# Point mutations in a nanobody modelled against a Sphingomonas RelE/ParE family toxin

Target, a type II toxin-antitoxin system RelE/ParE family toxin from Sphingomonas: MHTVIETNAYLRAAKLAGVDDDERSAIVDLIAENPEAGDIMPGCGGARKLRVAREGGGKSGGYRVVTYFAGEAFPVFLLTVFPKNVKTNLTKDEQNTFAGACKRLTDGLGGR

Starting nanobody (VHH): EVQLVESGGGLVQAGGSLRLSCVASGIDISDDLMAWYRQPPGNERDWVATITGDKLHYADSVKGRFTVSRDNAKNTLYLQMNSLEPEDTATYYCWDYDNGIWGQGTLVTVSS

Structure prediction before any mutation:
Amino acid sequence: MHTVIETNAYLRAAKLAGVDDDERSAIVDLIAENPEAGDIMPGCGGARKLRVAREGGGKSGGYRVVTYFAGEAFPVFLLTVFPKNVKTNLTKDEQNTFAGACKRLTDGLGGR
Amino acid sequence: EVQLVESGGGLVQAGGSLRLSCVASGIDISDDLMAWYRQPPGNERDWVATITGDKLHYADSVKGRFTVSRDNAKNTLYLQMNSLEPEDTATYYCWDYDNGIWGQGTLVTVSS
């Protein structure tokens, strides 16, 4: 299984979204088994958005998890999470925010 | 001035130990996502270990031999390296994700 790192921003967002400890562990396990899960988000520097269903949460439950995976030599970073029914698309400002986060993760790693 | 300064590198024989330090100035690293990376001669930078507020993660190649820790009172991140192998030869870099800062690195050479 691949290493998954929960960023501080992700942990704050998870708390606000009501993600409990069992759900946090389940999200980590899901991504660790498939680091490239989800879809590349245009304009976000290579970040992916993954839809995660809630077991027993009904059809209105679930989350969108934003991740970054630079390659097999690196961990997968969890950047943020939000409830499925709150937001469907990112604004330009949000896209720029994730591109900046991805840039921080890659600065110095490949020499530029 | 904001910076991370690594120290503790040097020449050591296989099977030996070293402790690396990364002293932060101008920022408080308490509860930051911090990591150690290393760059072997002629190769790309590799992830070694990560500390979050409550979790530690290690690359498979160093598990059981290396330990990352942080002393918030000294504003310092550590990497204890035991059972060193020639393949551990690299420049080791300290990284603060939350502030987007890399140190300048400290060289570790492990002779057989």

The site combines the target's N-terminal stretch (Thr3 to Asn8), the loop and strand around Phe74 to Phe77, and the C-terminal helix and tail (Arg104 to Leu109). The nanobody meets it with all three CDRs and with framework residues including Tyr37, Trp47 and Trp102.

Nothing here is measured: all structures and effects on binding are predictions. Numbering is sequential along each chain. Every mutation is in the binder and is compared with the parent sequence, the best design up to that point.

## 1. p.Thr52Asn

Thr52, in CDR2, only grazes target Ile5 and Glu6. The predicted effect of p.Thr52Asn on binding is a probable improvement. Asn52 hydrogen-bonds to target Asn8 and the Glu6 backbone, suggesting that its amide reaches polar partners the shorter threonine misses. Elsewhere, binder Leu33 leaves target Phe77, and binder Lys55 no longer sits near the like-charged target Arg24. This mutant becomes the parent sequence.

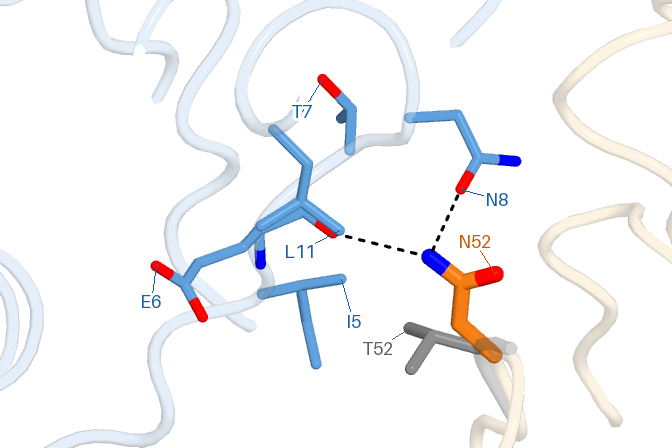
Close-up of p.Thr52Asn, with the old side chain gray, the new one orange and target residues, including Ile5, Glu6 and Asn8, blue. Here and below, any dashes link polar atoms that lie close in one sampled model; some don't hold up in repeat predictions, and the text doesn't count them.

## 2. p.Tyr97Gly

Tyr97, in CDR3, rests against target Thr7 and Leu105 and forms a backbone hydrogen bond to Arg104. Predicted binding with p.Tyr97Gly holds. Gly97 keeps no persistent target contact, so the aromatic ring appears to offer little net benefit. The parent sequence is retained.

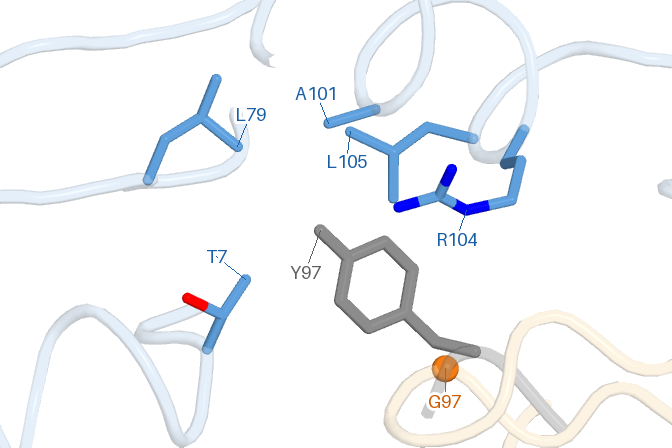
Position 97 in p.Tyr97Gly, beside target Thr7, Arg104 and Leu105.

## 3. p.Asn52Gly

Asn52 hydrogen-bonds to target Asn8 and the Glu6 backbone. The computed binding call for p.Asn52Gly is a large loss. Glycine makes no lasting contact, which suggests that the amide is an important anchor for CDR2. Asn52 stays.

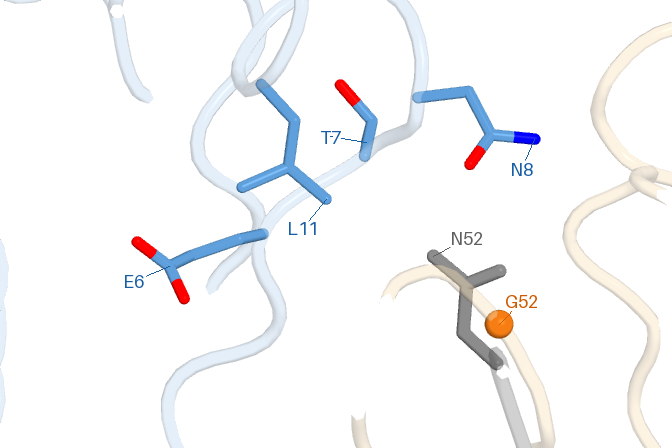
The p.Asn52Gly site, with target Glu6, Thr7 and Asn8.

## 4. p.Asp98Gly

Asp98, in CDR3, hydrogen-bonds to target Asn8. Relative to the parent sequence, p.Asp98Gly seems in the model to strongly disfavor complex formation. No reliable binding arrangement emerges. Losing the carboxylate that engages Asn8 is a plausible cause, although glycine may also loosen the loop. The mutation is dropped.

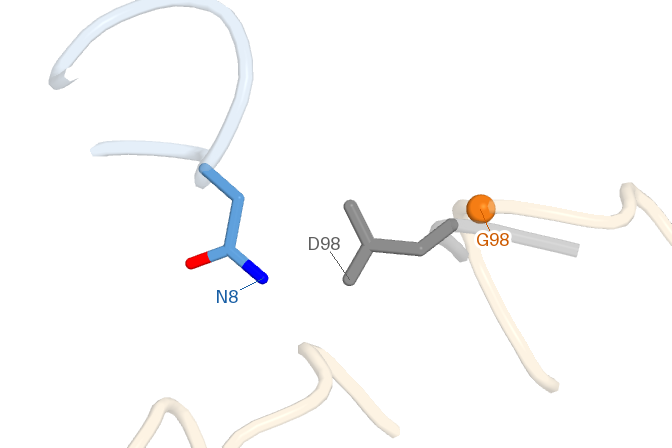
Close-up of p.Asp98Gly next to target Asn8.

## 5. p.Tyr97Asp

Tyr97 contacts target Thr7 and Leu105 and bonds to Arg104 through the backbone. Carrying p.Tyr97Asp, the binder is predicted to be severely impaired in binding. Its position on the target becomes uncertain. Since glycine is tolerated, the likely problem is the cost of burying a charge beside target Leu105, more than the loss of the ring. The parent sequence stands.

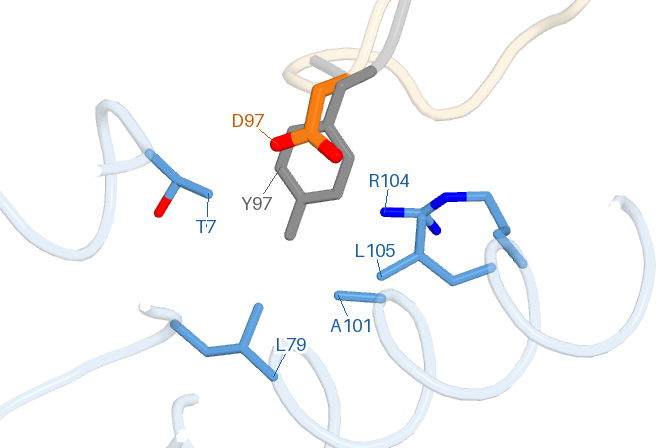
The p.Tyr97Asp site, with target Thr7, Leu79, Arg104 and Leu105.

## 6. p.Asn52Tyr

The Asn52 amide links CDR2 to target Glu6 and Asn8. The modelled effect of p.Asn52Tyr on binding is a probable impairment, and a large one. The mutant cannot be placed with confidence. A bulky ring presumably cannot reproduce the short-range hydrogen bonds of asparagine and may crowd the site. It is not carried forward.

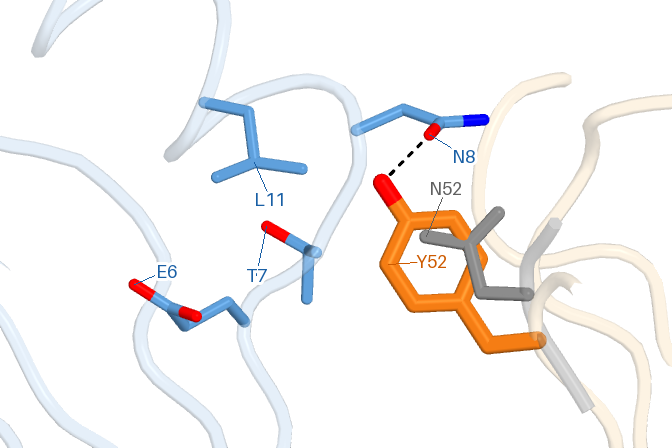
Position 52 in p.Asn52Tyr, near target Glu6, Asn8 and Leu11.

## 7. p.Asp98Leu

The target partner of Asp98 is Asn8, held by a hydrogen bond. Predicted binding with p.Asp98Leu worsens sharply. The model finds no dependable complex. Leucine resembles aspartate in branching but has no polar tip, so filling the space appears insufficient. Asp98 is kept.

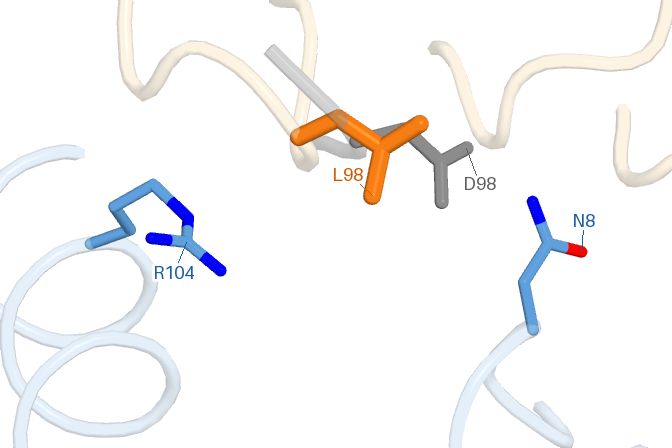
Close-up of p.Asp98Leu with target Asn8 and Arg104.

## 8. p.Leu33Gly

Leu33, in CDR1, lies against target Ile5 and Thr7. The computed binding call for p.Leu33Gly is a loss. Gly33 merely brushes target Asn8, while binder Tyr97 shifts from target Leu105 to Ile5 and Phe77. The ring may be moving into the space leucine vacates, without fully replacing its nonpolar fit. The parent sequence is unchanged.

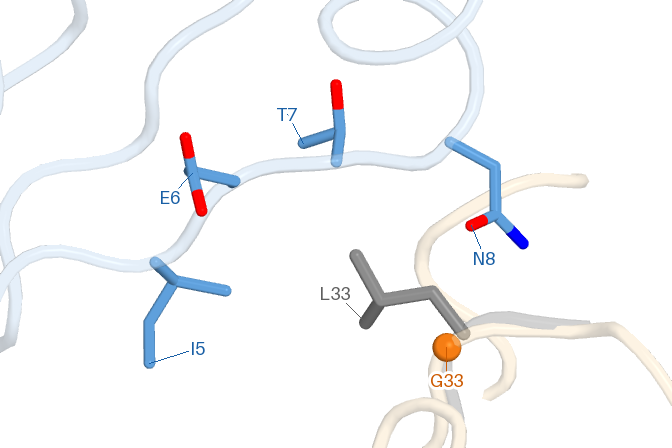
The p.Leu33Gly site, along target Ile5 to Asn8.

## 9. p.Gly100Glu

Gly100, in CDR3, makes only marginal contact with target Arg104. Relative to the parent sequence, p.Gly100Glu is predicted to strongly disfavor complex formation. No well-defined complex results, despite the possibility of pairing glutamate with the arginine. The contacts do not explain this; the loop may need glycine's small size or backbone freedom. Gly100 remains.

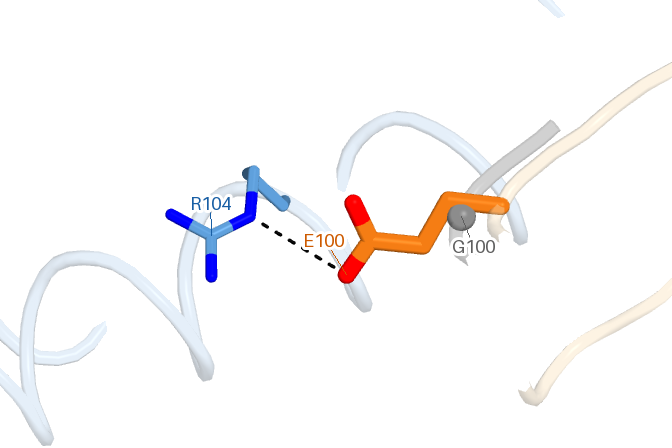
Close-up of p.Gly100Glu beside target Arg104.

## 10. p.Trp95Ser

Trp95, at the base of CDR3, sits against target Phe77 and Leu105. Carrying p.Trp95Ser, the binder is improved in predicted binding. Ser95 has no stable target contact, but binder Trp102 gains a hydrogen bond to the backbone of target Arg104. Removing the large indole may let the end of the target's helix settle closer to the framework. This mutant, which retains Asn52, becomes the parent sequence.

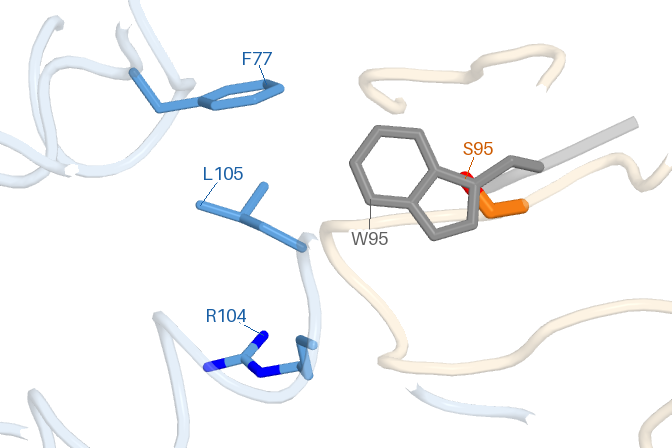
Position 95 in p.Trp95Ser, with target Phe77, Arg104 and Leu105.

## 11. p.Asp32Ile

Asp32, in CDR1, lightly touches target Asn8. The predicted effect of p.Asp32Ile on binding is a probable impairment of large size. Ile32 touches Asn8 just as lightly, but neighboring Leu33 loses its contact with target Ile5. The effect may therefore be indirect, through a change in CDR1 shape. The mutation is discarded.

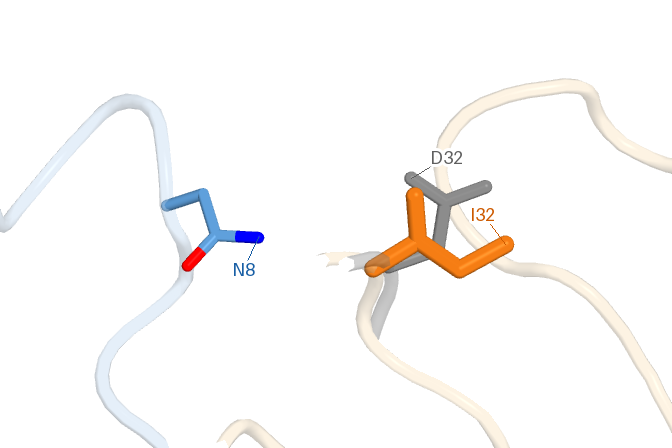
The p.Asp32Ile site, next to target Asn8.

## 12. p.Leu33Thr

Leu33 covers target Ile5 and Thr7. Modelled binding with p.Leu33Thr worsens greatly. The binder has no reliable placement. Like glycine, threonine probably lacks the nonpolar reach to cover Ile5. Why it fares worse than glycine is unclear, and the two arise from different parent sequences. Leu33 is retained.

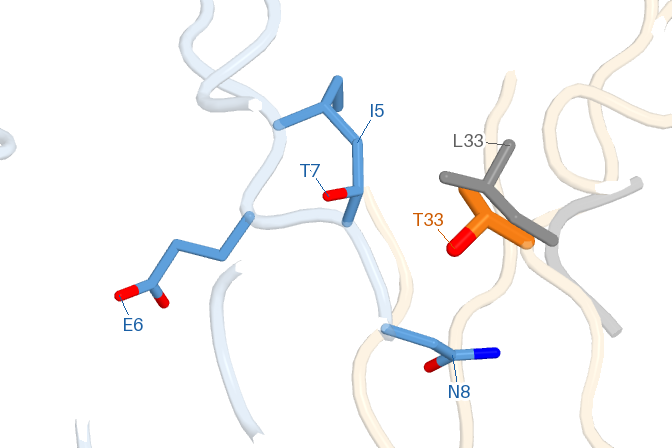
Close-up of p.Leu33Thr with target Ile5, Thr7 and Asn8.

## 13. p.Asp31Met

Asp31, in CDR1, forms a backbone hydrogen bond to target Asn8. The computed binding call for p.Asp31Met is essentially no change. Met31 makes the same bond, and a main-chain interaction would be expected to depend little on the side chain. The parent sequence keeps Asp31.

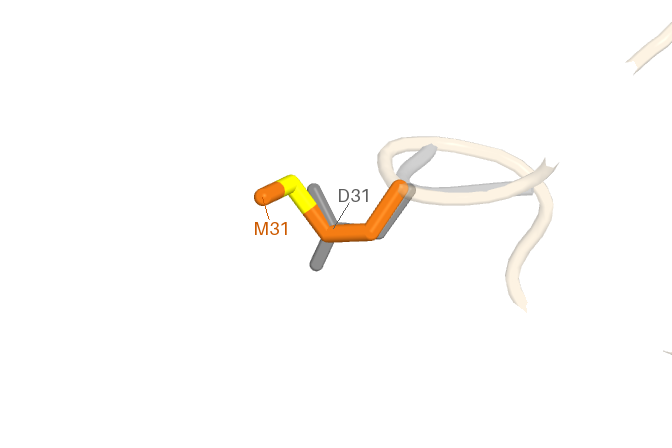
Close-up of p.Asp31Met, with no target residue near enough to be drawn.

## 14. p.Tyr97Ile

Tyr97 lies on target Thr7 and Leu105, with a backbone hydrogen bond to Arg104. Relative to the parent sequence, which now contains Ser95, p.Tyr97Ile seems in the model to favor complex formation. Ile97 keeps only the Leu105 contact, and binder Arg45 loses its packing against target Leu109. The contact changes alone do not account for the gain. A compact aliphatic group may suit this nonpolar patch, where glycine is neutral and aspartate costly. This mutant becomes the parent sequence.

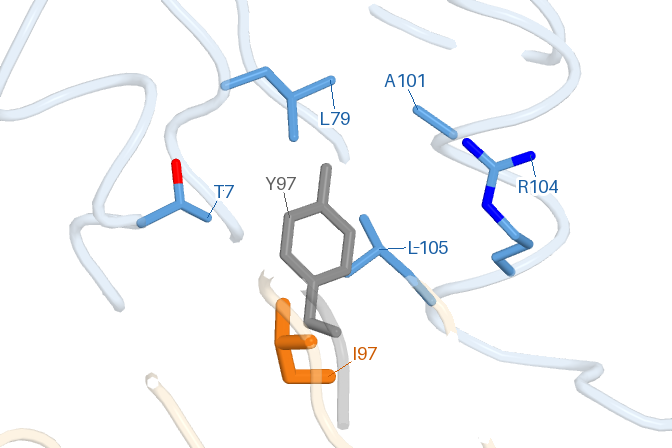
Position 97 in p.Tyr97Ile, among target Thr7, Leu79, Arg104 and Leu105.

## 15. p.Asp98Glu

In the current parent sequence, Asp98 packs against target Asn8 as well as hydrogen-bonding to it. Carrying p.Asp98Glu, the binder is impaired in predicted binding. Glu98 contacts target Thr7 and Asn8, hydrogen-bonds to the Asn8 and Ala9 backbone, and forms a backbone bond to Arg104. Binder Tyr37 and Ile97 pick up target Leu109 and Phe77, respectively. However, Tyr37 loses its bond to the target Leu105 backbone, and binder Trp102 loses its Arg104 bond and Thr106 contact. The extra methylene appears to shift the interface at the expense of the framework's hold on the helix. Asp98 stays.

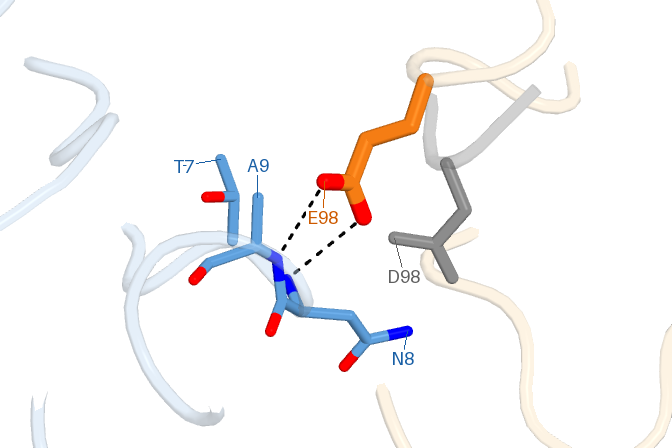
The p.Asp98Glu site, with target Thr7, Asn8 and Ala9.

## 16. p.Asn52Leu

At this stage, Asn52 hydrogen-bonds to target Asn8. The modelled effect of p.Asn52Leu on binding is a probable impairment. Leu52 rests against Asn8 but cannot hydrogen-bond through its side chain. Its similar size may explain why the penalty is milder than with glycine or tyrosine, though the parent sequences differ. The mutation is not adopted.

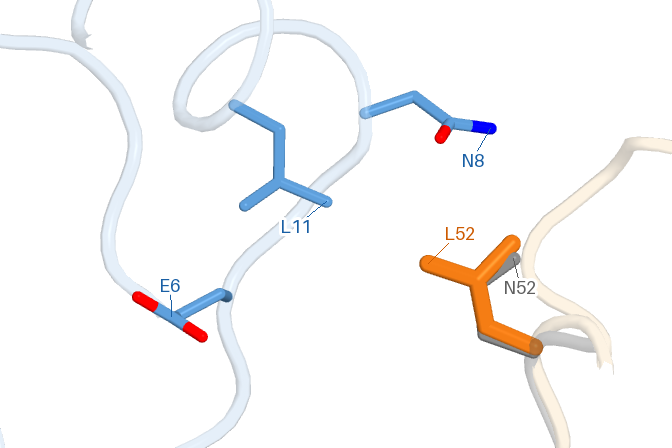
Close-up of p.Asn52Leu near target Glu6, Asn8 and Leu11.

## 17. p.Asp98Thr

Asp98 lies against target Asn8 and hydrogen-bonds to it. Predicted binding with p.Asp98Thr worsens drastically. No trustworthy arrangement of the complex is obtained. A short hydroxyl side chain apparently cannot substitute for the carboxylate, consistent with glutamate being the least damaging replacement here. The parent sequence is retained.

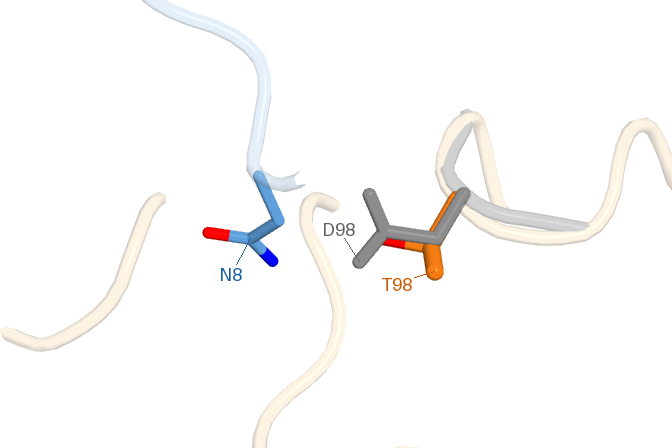
The p.Asp98Thr mutant laid onto the earlier design's pose, beside target Asn8.

## Final design and what the target favors

The best design overall carries p.Thr52Asn/p.Trp95Ser/p.Tyr97Ile. Its predicted binding is far better than that of the starting nanobody, and its interface is modelled with confidence.

Final sequence: EVQLVESGGGLVQAGGSLRLSCVASGIDISDDLMAWYRQPPGNERDWVATINGDKLHYADSVKGRFTVSRDNAKNTLYLQMNSLEPEDTATYYCSDIDNGIWGQGTLVTVSS

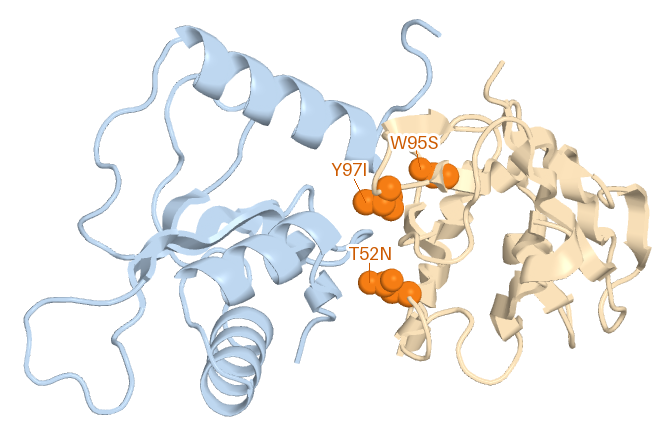
The whole final complex, with the target pale blue, the binder pale orange and side chains that differ from the start as orange spheres.

The predictions favor a closely fitted polar surround for target Asn8: an amide at binder position 52, a short carboxylate at 98, and the backbone of 31, which accepts either aspartate or methionine. Asn52 and Asp98 outperform every alternative tried, even glutamate with its added contacts.

The nonpolar surfaces favor moderately sized aliphatic side chains: binder Leu33 over target Ile5 and Thr7, and binder Ile97 against target Leu105. At binder position 95, small serine is preferred to tryptophan.

Other binder residues complete the modelled interface, although none is tested by mutation. Thr50 and His57 cover target Ile5, Trp47 meets target Thr3 and Ala73 to Pro75, and Tyr37 and Trp102 hydrogen-bond to the backbone of the target's C-terminal helix.

The predictions argue against shortening Leu33, placing a negative charge at 97 or 100, putting isoleucine at 32, and altering the length or hydrogen-bonding groups of the side chains at 52 and 98.